# Mutating a nanobody against an AlpA family phage regulatory protein

Target, an AlpA family phage regulatory protein: MTQSHSQSKKLIPGTEVTSIVGFGRTKLNLLVKAGKFPQPIRFSQNFIRWDLEEVEAWIEEQKATRV

Starting nanobody (numbered sequentially, not by an antibody scheme): QVQLQESGGGLVQPGGSLRLSCAASGFTVNDNRMYWVRQAPEKGLEWVSTILRGSNKAYYKDSVKGRFTVSRDNAKNTLYLQMNSLKPEDAAQYYCAKNKGPGPYLLYSVAGLDYRGQGTQVTVSS

The two are predicted to dock like this:
């Protein structure tokens, strides 16, 4: 099995984010717009990345607050 | 009605220790991602640490790792910052802080931290 970040990426593209969190691009975009997911870093219109550690921290909070 | 009150600052010698407290009202500390930030004279606001909601997982500015520990006491609805091995560069006004509502998720940033108290002064004498 290959870990989603086995290549030790600090900044990751949206396709990797969706793979890690297990929901699609539409949900990701809605959560970002609502301030309920880590904000991406926009380098240009078509070059958007997320901080992997922030994504992992978000997952930790979801795990810690699940019912 | 959200209120934060920092305390526990003071004057210490280099190498000394202080424990800062952040008493909260109007919300539950454990249900919120909480931050410690600081501001030295003639400097902007600087991120120090973040503790995740519902967990003991915490993140620290590199220069304070191993010396500072954030924690909370849920019964007292209070956040703490234990500061050990204090250095002159740690001297600052310290604030606890949180986002308003579902604002942008920022782990290391001071942007979007809508609520903070009046702060508590930490002075490190030479």
């Amino acid at each position: 099995m290959t870990q989603s970040h086995s290549q030790s990426k600090k900044l990751i593209p949206g396709t990797e984010v969706t793979s890690i969190v297990g929901f699609g691009r539409t949900k990701l975009n809605l959560l970002v717009k609502a301030g309920k997911f880590p904000q991406p870093i926009r380098f240009s219109q078509n070059f958007i990345r997320w901080d992997l550690e922030e994504v992992e921290a978000w997952i930790e909070e979801q795990k810690a607050t699940r019912v | 009605q959200v209120q934060l009150q920092e305390s526990g600052g003071g004057l210490v010698q280099p190498g000394g220790s202080l424990r800062l407290s952040c008493a909260a009202s109007g919300f539950t500390v454990n249900d919120n991602r909480m931050y410690w930030v600081r501001q030295a004279p003639e400097k902007g606001l600087e991120w120090v640490s973040t503790i995740l909601r519902g967990s003991n997982k915490a993140y620290y500015k590199d220069s304070v790792k191993g010396r500072f520990t954030v924690s909370r006491d849920n019964a007292k609805n209070t956040l703490y910052l234990q500061m050990n091995s204090l250095k002159p560069e740690d001297a600052a006004q310290y604030y606890c802080a949180k986002n308003k509502g579902p604002g942008p998720y920022l782990l290391y940033s001071v942007a979007g931290l809508d609520y903070r108290g009046q702060g508590t002064q930490v002075t490190v004498s030479s």

All structures and binding effects here come from computation rather than experiment.

## Design 1

Arg33Met/Gly54Leu/Pro102Tyr/Leu106Ser is predicted to be harmful relative to the starting nanobody, our initial template. In the binder's CDR1, Arg33 forms a salt bridge with target Glu61, which the neutral methionine only grazes. The new Leu54 packs against target Ala64 and Thr65, while Tyr102 and Ser106 add little contact. The lost charge pair may outweigh the extra packing.

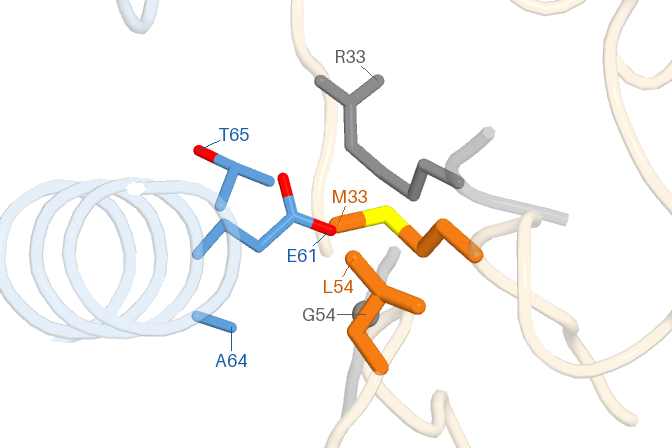
Gly54Leu and Arg33Met near target Glu61, Ala64 and Thr65, with old side chains gray, new ones orange and target residues blue. Only one of the repeated predictions is pictured each time, with dashes for its possible hydrogen bonds; only those that persist from model to model count as bonds in the text.

## Design 2

Leu106Gly/Tyr108Lys is predicted to be helpful and becomes the template. In CDR3, Tyr108 packs against and hydrogen-bonds to target Glu53; lysine makes a salt bridge instead, plausibly a better match for this acidic helix. Binder Leu106 only brushes the target, so glycine sacrifices little. Elsewhere, binder Ser55 gains a hydrogen bond to target Glu60, and binder Pro104 leaves target Gln39.

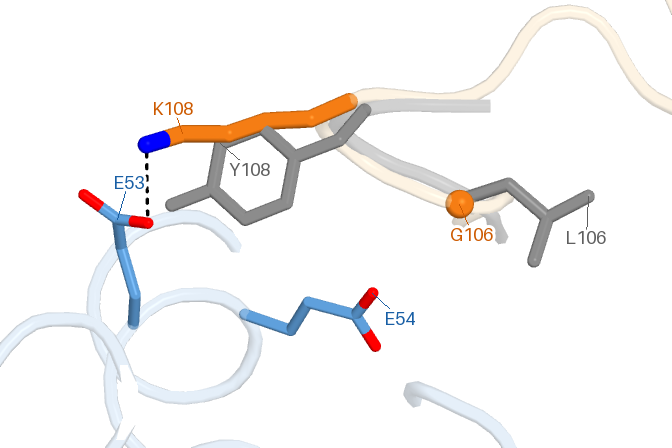
Tyr108Lys and Leu106Gly beside target Glu53 and Glu54, with the old binder overlaid on the new pose.

## Design 3

Leu52Lys/Tyr59Arg is predicted to be very harmful, leaving no reliable binding pose. In the template's CDR2, Leu52 rests on target Ala57, Glu60 and Glu61, and Tyr59 on target Glu53 and Ala57. Despite the surrounding acids, flexible cations are probably poor replacements for side chains covering an alanine.

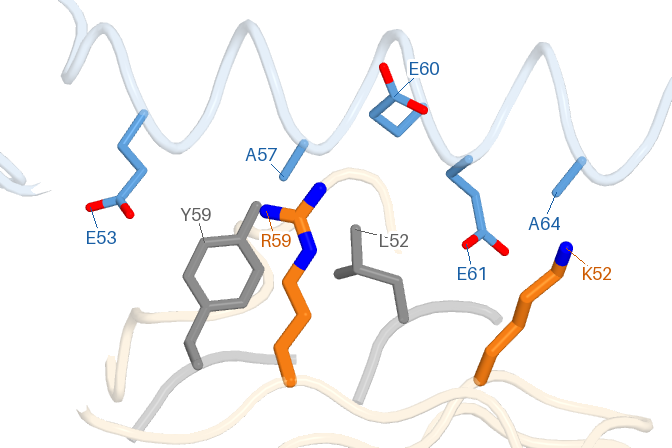
Leu52Lys and Tyr59Arg with target Glu53, Ala57, Glu60 and Glu61.

## Design 4

For Arg33Glu/Gly54His/Gly103Tyr/Leu107Ile, the predicted effect is strongly harmful, and the binder cannot be placed with confidence. Glutamate at binder position 33 would face its former salt-bridge partner, target Glu61, with a like charge. Branching closer to the backbone, isoleucine may also disturb the fit of binder Leu107 against target Glu53, Glu54 and Ala57.

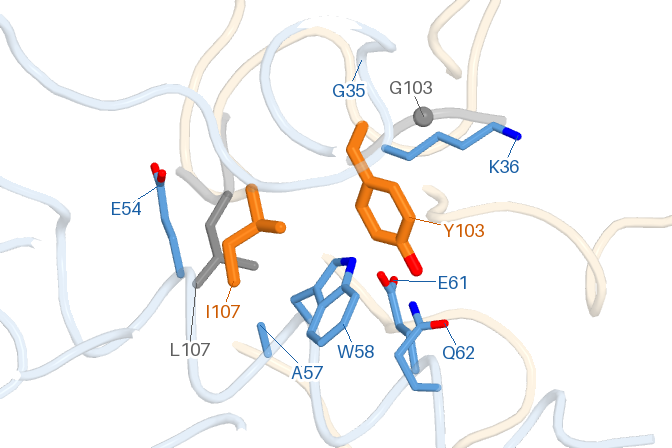
Gly103Tyr and Leu107Ile overlaid on the template's pose, near target Gly35, Glu54, Ala57 and Trp58.

## Design 5

Gly54Asp/Ser55Gly is predicted to do considerable harm. The new Asp54 packs against target Ala64, but glycine removes the binder's Ser55 hydrogen bond to target Glu60, and binder Arg53 loses its backbone hydrogen bond to target Glu61. Those losses, plus an added acid near an acidic helix, could explain the result.

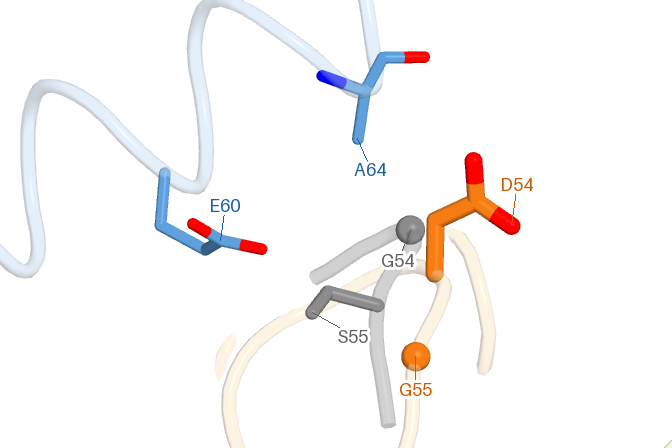
Gly54Asp and Ser55Gly beside target Glu60 and Ala64.

## Design 6

Tyr59Phe/Gly106Tyr comes out as harmful in the prediction. Phenylalanine preserves the packing against target Glu53 and Ala57, the new Tyr106 reaches target Gln39, and binder Tyr105 gains a hydrogen bond to target Glu61. These contacts do not explain the decline.

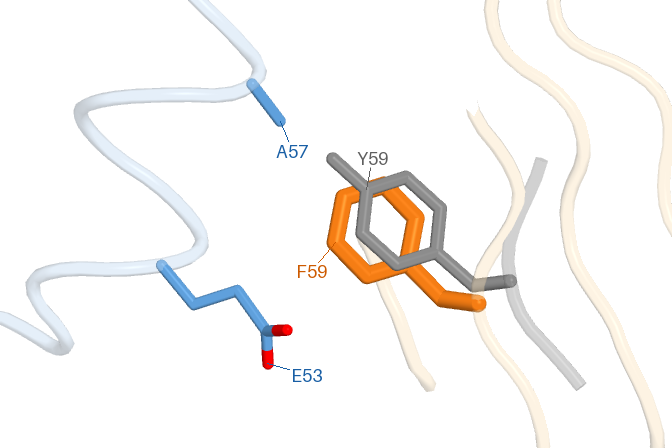
Tyr59Phe next to target Glu53 and Ala57.

## Design 7

Arg33Gly/Tyr59Trp/Gly106His/Leu107Ile is predicted to be severely harmful, with no dependable model of the complex. Glycine cannot keep the salt bridge to target Glu61, and the mutations at binder positions 59 and 107 reshape side chains lying against target Glu53 and Ala57. Any of these could contribute.

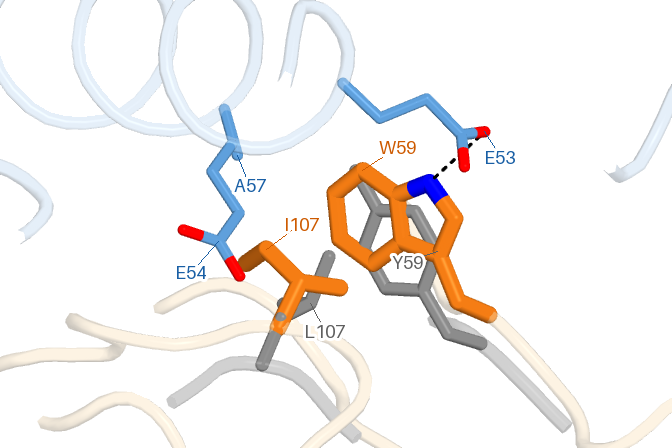
Leu107Ile and Tyr59Trp with target Glu53, Glu54 and Ala57.

## Design 8

With Lys57Arg/Pro104Gly/Leu107Tyr/Lys108Gly, the prediction is very harmful and the pose uncertain. In the template, binder Pro104 sits against target Lys36, Phe37, Pro38 and Trp58, while binder Lys108 pairs with target Glu53. Glycines remove both side chains and probably loosen CDR3, which must also accommodate a larger residue at 107.

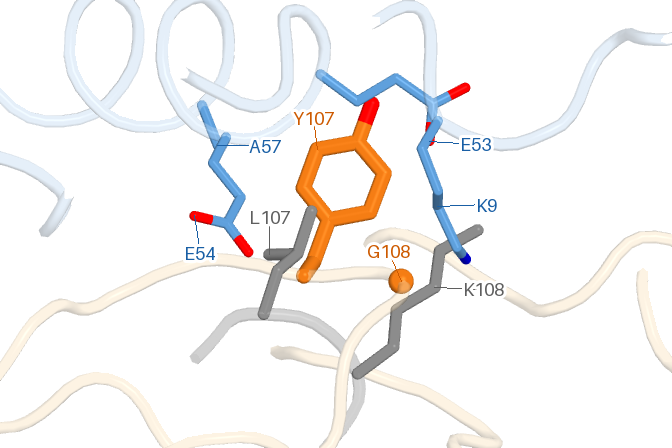
Leu107Tyr and Lys108Gly near target Lys9, Glu53, Glu54 and Ala57.

## Design 9

Arg33Met/Asn56Asp/Gly101Asn/Lys108Tyr is expected to be highly harmful, and no convincing pose emerges. Binder positions 56 and 101 have no stable target contact in the template. The likelier cause is removing the positive charges that pair with target Glu61 and Glu53.

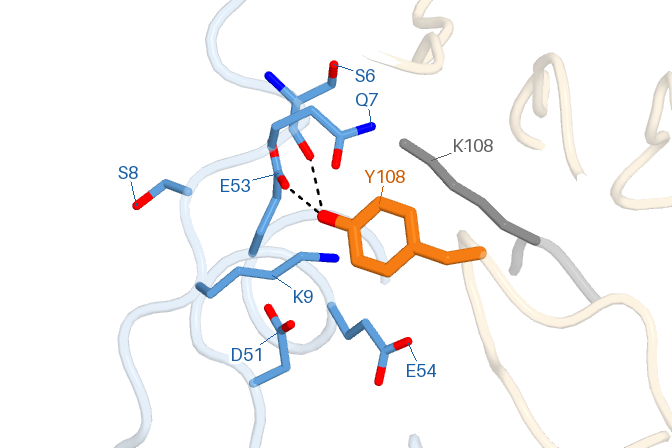
Lys108Tyr among target Lys9, Asp51, Glu53 and Glu54.

## Design 10

Leu107Phe/Lys108Tyr is predicted to be very harmful. Phenylalanine retains leucine's packing partners and its backbone hydrogen bond to target Glu54. Tyrosine touches target Lys9 but trades the salt bridge with target Glu53 for a hydrogen bond, and binder Ser55 loses its bond to target Glu60. This fits a preference for charge at 108, although phenylalanine's bulk may also matter.

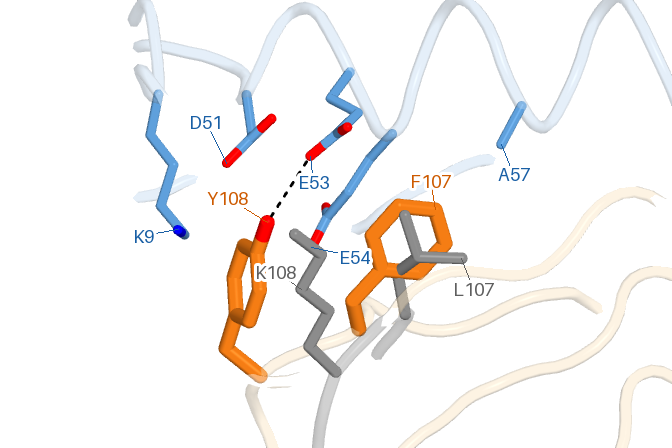
Leu107Phe and Lys108Tyr beside target Lys9, Glu53, Glu54 and Ala57.

## Design 11

Ser55Asn/Leu107Lys has a strongly harmful predicted effect, with no trustworthy pose. Binder Leu107 lies across target Glu53, Glu54 and Ala57, so lysine might look attractive, but the site probably needs leucine's compact hydrophobic shape. Asparagine may also upset the hydrogen bond from binder position 55 to target Glu60.

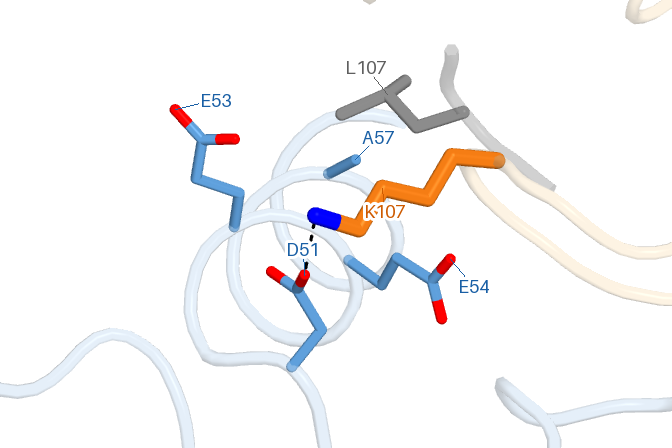
Leu107Lys near target Asp51, Glu53, Glu54 and Ala57.

## Design 12

Arg53Ser/Gly103Tyr/Pro104Phe/Gly106Arg is predicted to be helpful, and all four mutations join the template. The pose shifts. Where binder Gly103 only skims target Gly35, tyrosine packs against target Gly35, Lys36, Phe37, Pro38 and Trp58. It also hydrogen-bonds to target Glu61 and pairs backbone to backbone with target Gln39. It thus takes over the patch that binder Pro104 covered, leaving Phe104 against target Gly35.

The new Arg106 packs against target Glu54, forms a salt bridge with it, and hydrogen-bonds to the backbone of target Gln39. Binder Ser53 gives up packing on target Thr65, but keeps the backbone bond to target Glu61 and adds a side-chain one. No single mutation can take the credit, and Gly103Tyr also appears in the harmful design 4, so context matters.

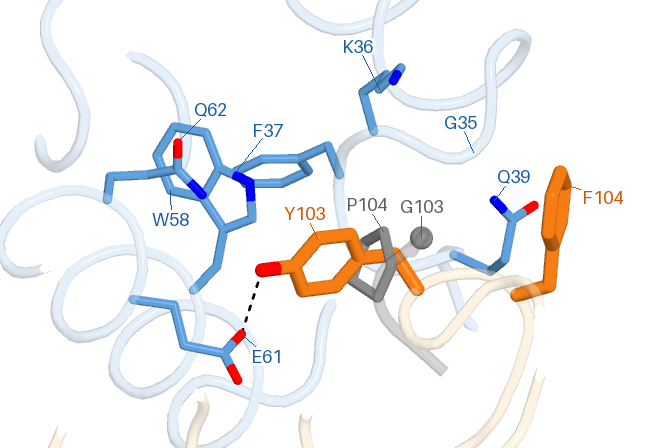
Gly103Tyr and Pro104Phe near target Gly35, Phe37, Gln39, Trp58 and Glu61, with the old binder overlaid on the new pose.

## Design 13

Arg33Tyr/Gly54Met/Arg106Tyr/Leu107Met is predicted to be severely harmful, and the binder finds no reliable placement. The template's Arg33 and Arg106 form salt bridges with target Glu61 and Glu54. Tyrosines can hydrogen-bond but lack the charge, a plausible cause alongside the altered packing at binder position 107.

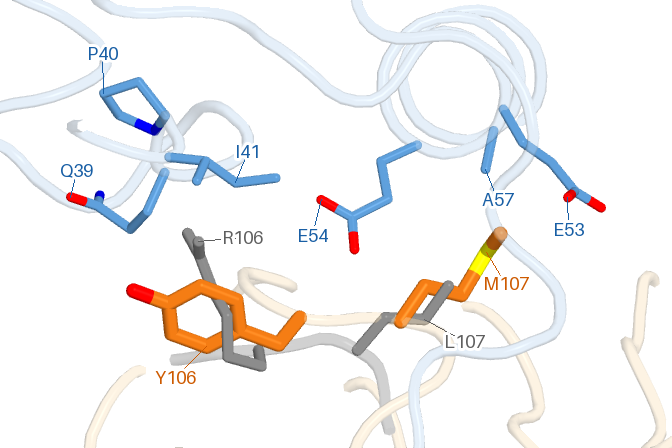
Leu107Met and Arg106Tyr with target Gln39, Glu53, Glu54 and Ala57.

## Design 14

The prediction for Ser53Arg/Ser55Thr/Phe104Pro/Lys108Arg is harmful. The new Arg53 and Arg108 form salt bridges with target Glu61 and Glu53, respectively. However, Thr55 loses serine's hydrogen bond to target Glu60, and binder Lys57 stops packing there. In CDR3, Pro104 makes no lasting contact and Tyr103 loses its backbone bond to target Gln39. An extra charge pair apparently cannot offset these losses.

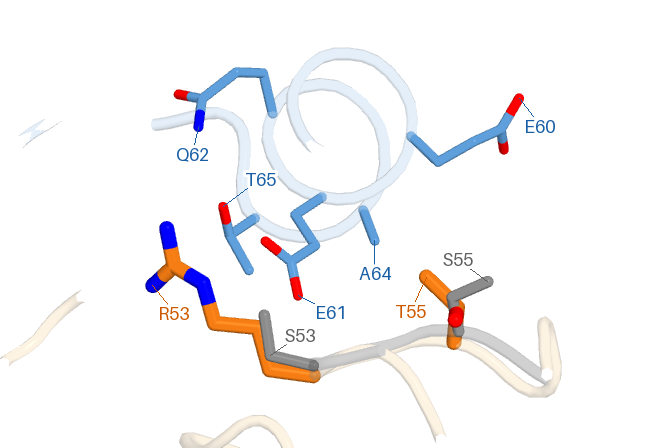
Ser53Arg and Ser55Thr beside target Glu60, Glu61, Ala64 and Thr65.

## Design 15

Arg33Met/Tyr103Ala/Phe104Pro/Lys108Tyr is predicted to be very harmful. Alanine gives up tyrosine's broad contact with the target loop and Trp58, and the salt bridges to target Glu61 and Glu53 give way to uncharged contacts. The pose moves, bringing binder Tyr105 onto target Pro38 while binder Ser55 leaves target Glu60. The damage probably has several sources.

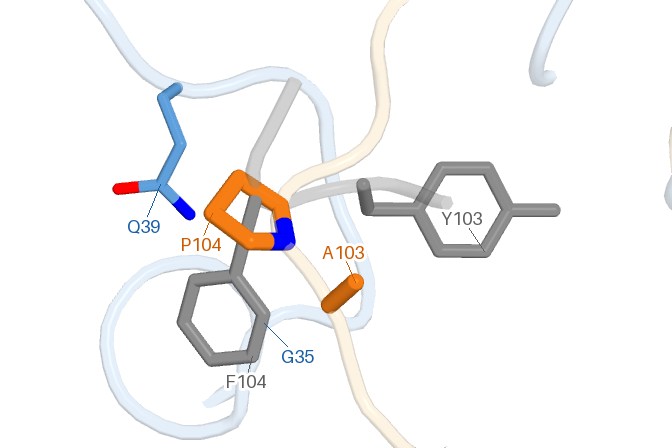
Tyr103Ala and Phe104Pro near target Gly35 and Gln39, with the old binder overlaid on the new pose.

## Design 16

Leu52His/Ser53Arg/Tyr103Ala/Phe104Ile is computed to be strongly harmful. Binder His52 keeps leucine's packing partners, but Ala103 and Ile104 hardly reach the target loop. In the shifted pose, binder Tyr105 covers target Phe37, Pro38 and Trp58, while binder Ser55 and Lys57 lose hold of target Glu60. This suggests that an aromatic ring supplied from elsewhere in CDR3 is an incomplete substitute for Tyr103.

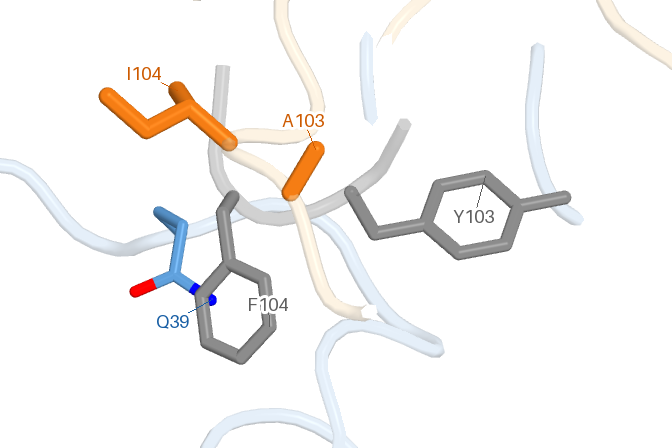
Tyr103Ala and Phe104Ile near target Gln39, with the old binder overlaid on the new pose.

## Design 17

For Arg33Pro/Pro102Phe/Phe104Pro/Leu107Tyr, the predicted harm is large and the pose unresolved. Proline at binder position 33 removes the charge that pairs with target Glu61, and both new prolines constrain the backbone. Tyrosine may also be too large for the spot that binder Leu107 fills on the target helix.

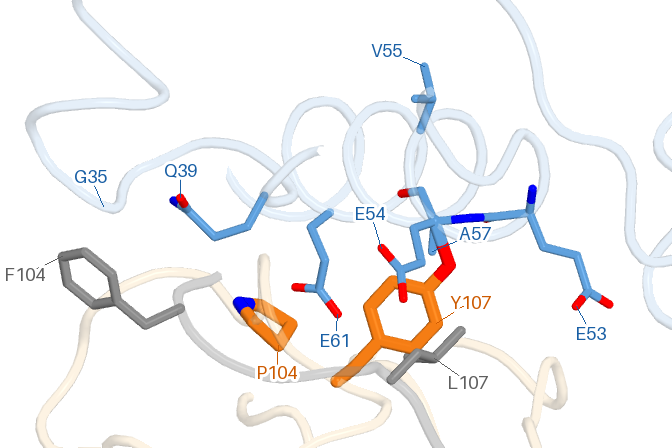
Leu107Tyr and Phe104Pro with target Gly35, Gln39, Glu53, Glu54 and Ala57.

## Design 18

Arg33Met/Tyr103Gly/Phe104Pro/Arg106Ser is predicted to be highly harmful. The salt bridges to target Glu61 and Glu54 disappear, along with the binder's Tyr103 packing. As the pose shifts, binder Tyr105 settles against target Phe37 and Pro38, but binder Leu52 comes off target Ala57 and Glu61. Again, the rearrangement seems unable to compensate.

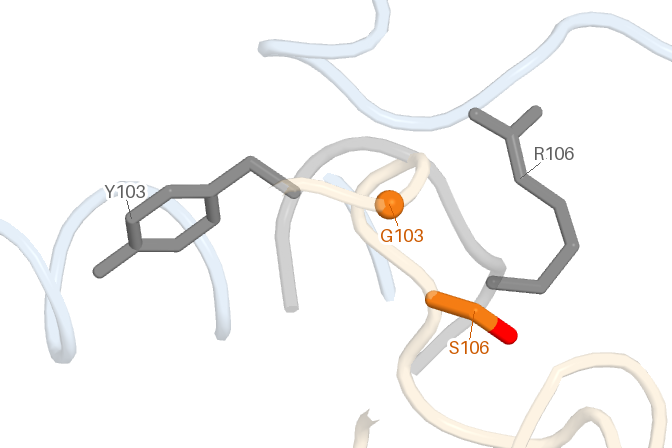
Tyr103Gly and Arg106Ser, with the old binder overlaid on the new pose.

## The best design and what the target favors

Design 12 is the best overall and is predicted to bind far better than the starting nanobody. It carries Arg53Ser/Gly103Tyr/Pro104Phe/Leu106Arg/Tyr108Lys relative to the start, and its interface is modelled with confidence.

Its sequence: QVQLQESGGGLVQPGGSLRLSCAASGFTVNDNRMYWVRQAPEKGLEWVSTILSGSNKAYYKDSVKGRFTVSRDNAKNTLYLQMNSLKPEDAAQYYCAKNKGPYFYRLKSVAGLDYRGQGTQVTVSS

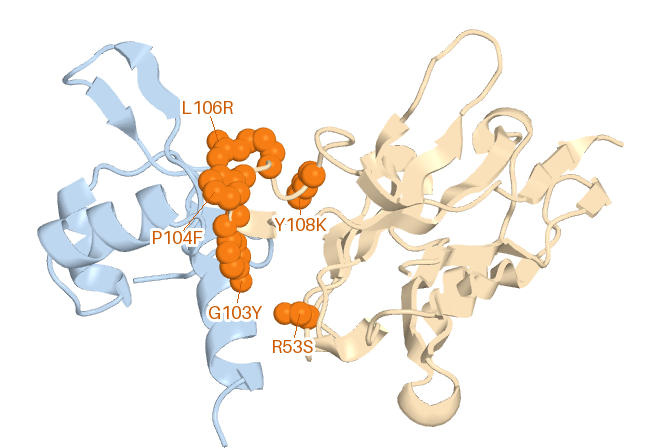
The whole final complex, with the target pale blue, the binder pale orange and side chains that differ from the start as orange spheres.

The predictions favor well-placed positive charges along the target's acidic helix: binder Arg33, Arg106 and Lys108 opposite target Glu61, Glu54 and Glu53, respectively. Among these, they favor uncharged packing from binder Leu52, Tyr59 and Leu107, with the leucines covering target Ala57. Small hydroxyl side chains suit binder positions 53 and 55, which hydrogen-bond to target Glu61 and Glu60. For the target's Gly35 to Gln39 loop and nearby Trp58, the favored partner is binder Tyr103, offering both a ring and hydrogen bonds, with Phe104 alongside.

The predictions disfavor removing those salt bridges, shrinking Tyr103, adding acids to CDR1 or CDR2, and turning packing residues into cations just because glutamates are close. Every design that replaces binder Arg33 or Leu107 is predicted to be worse. Those mutations always come with others, so their individual costs are inferred, but the pattern favors keeping both residues.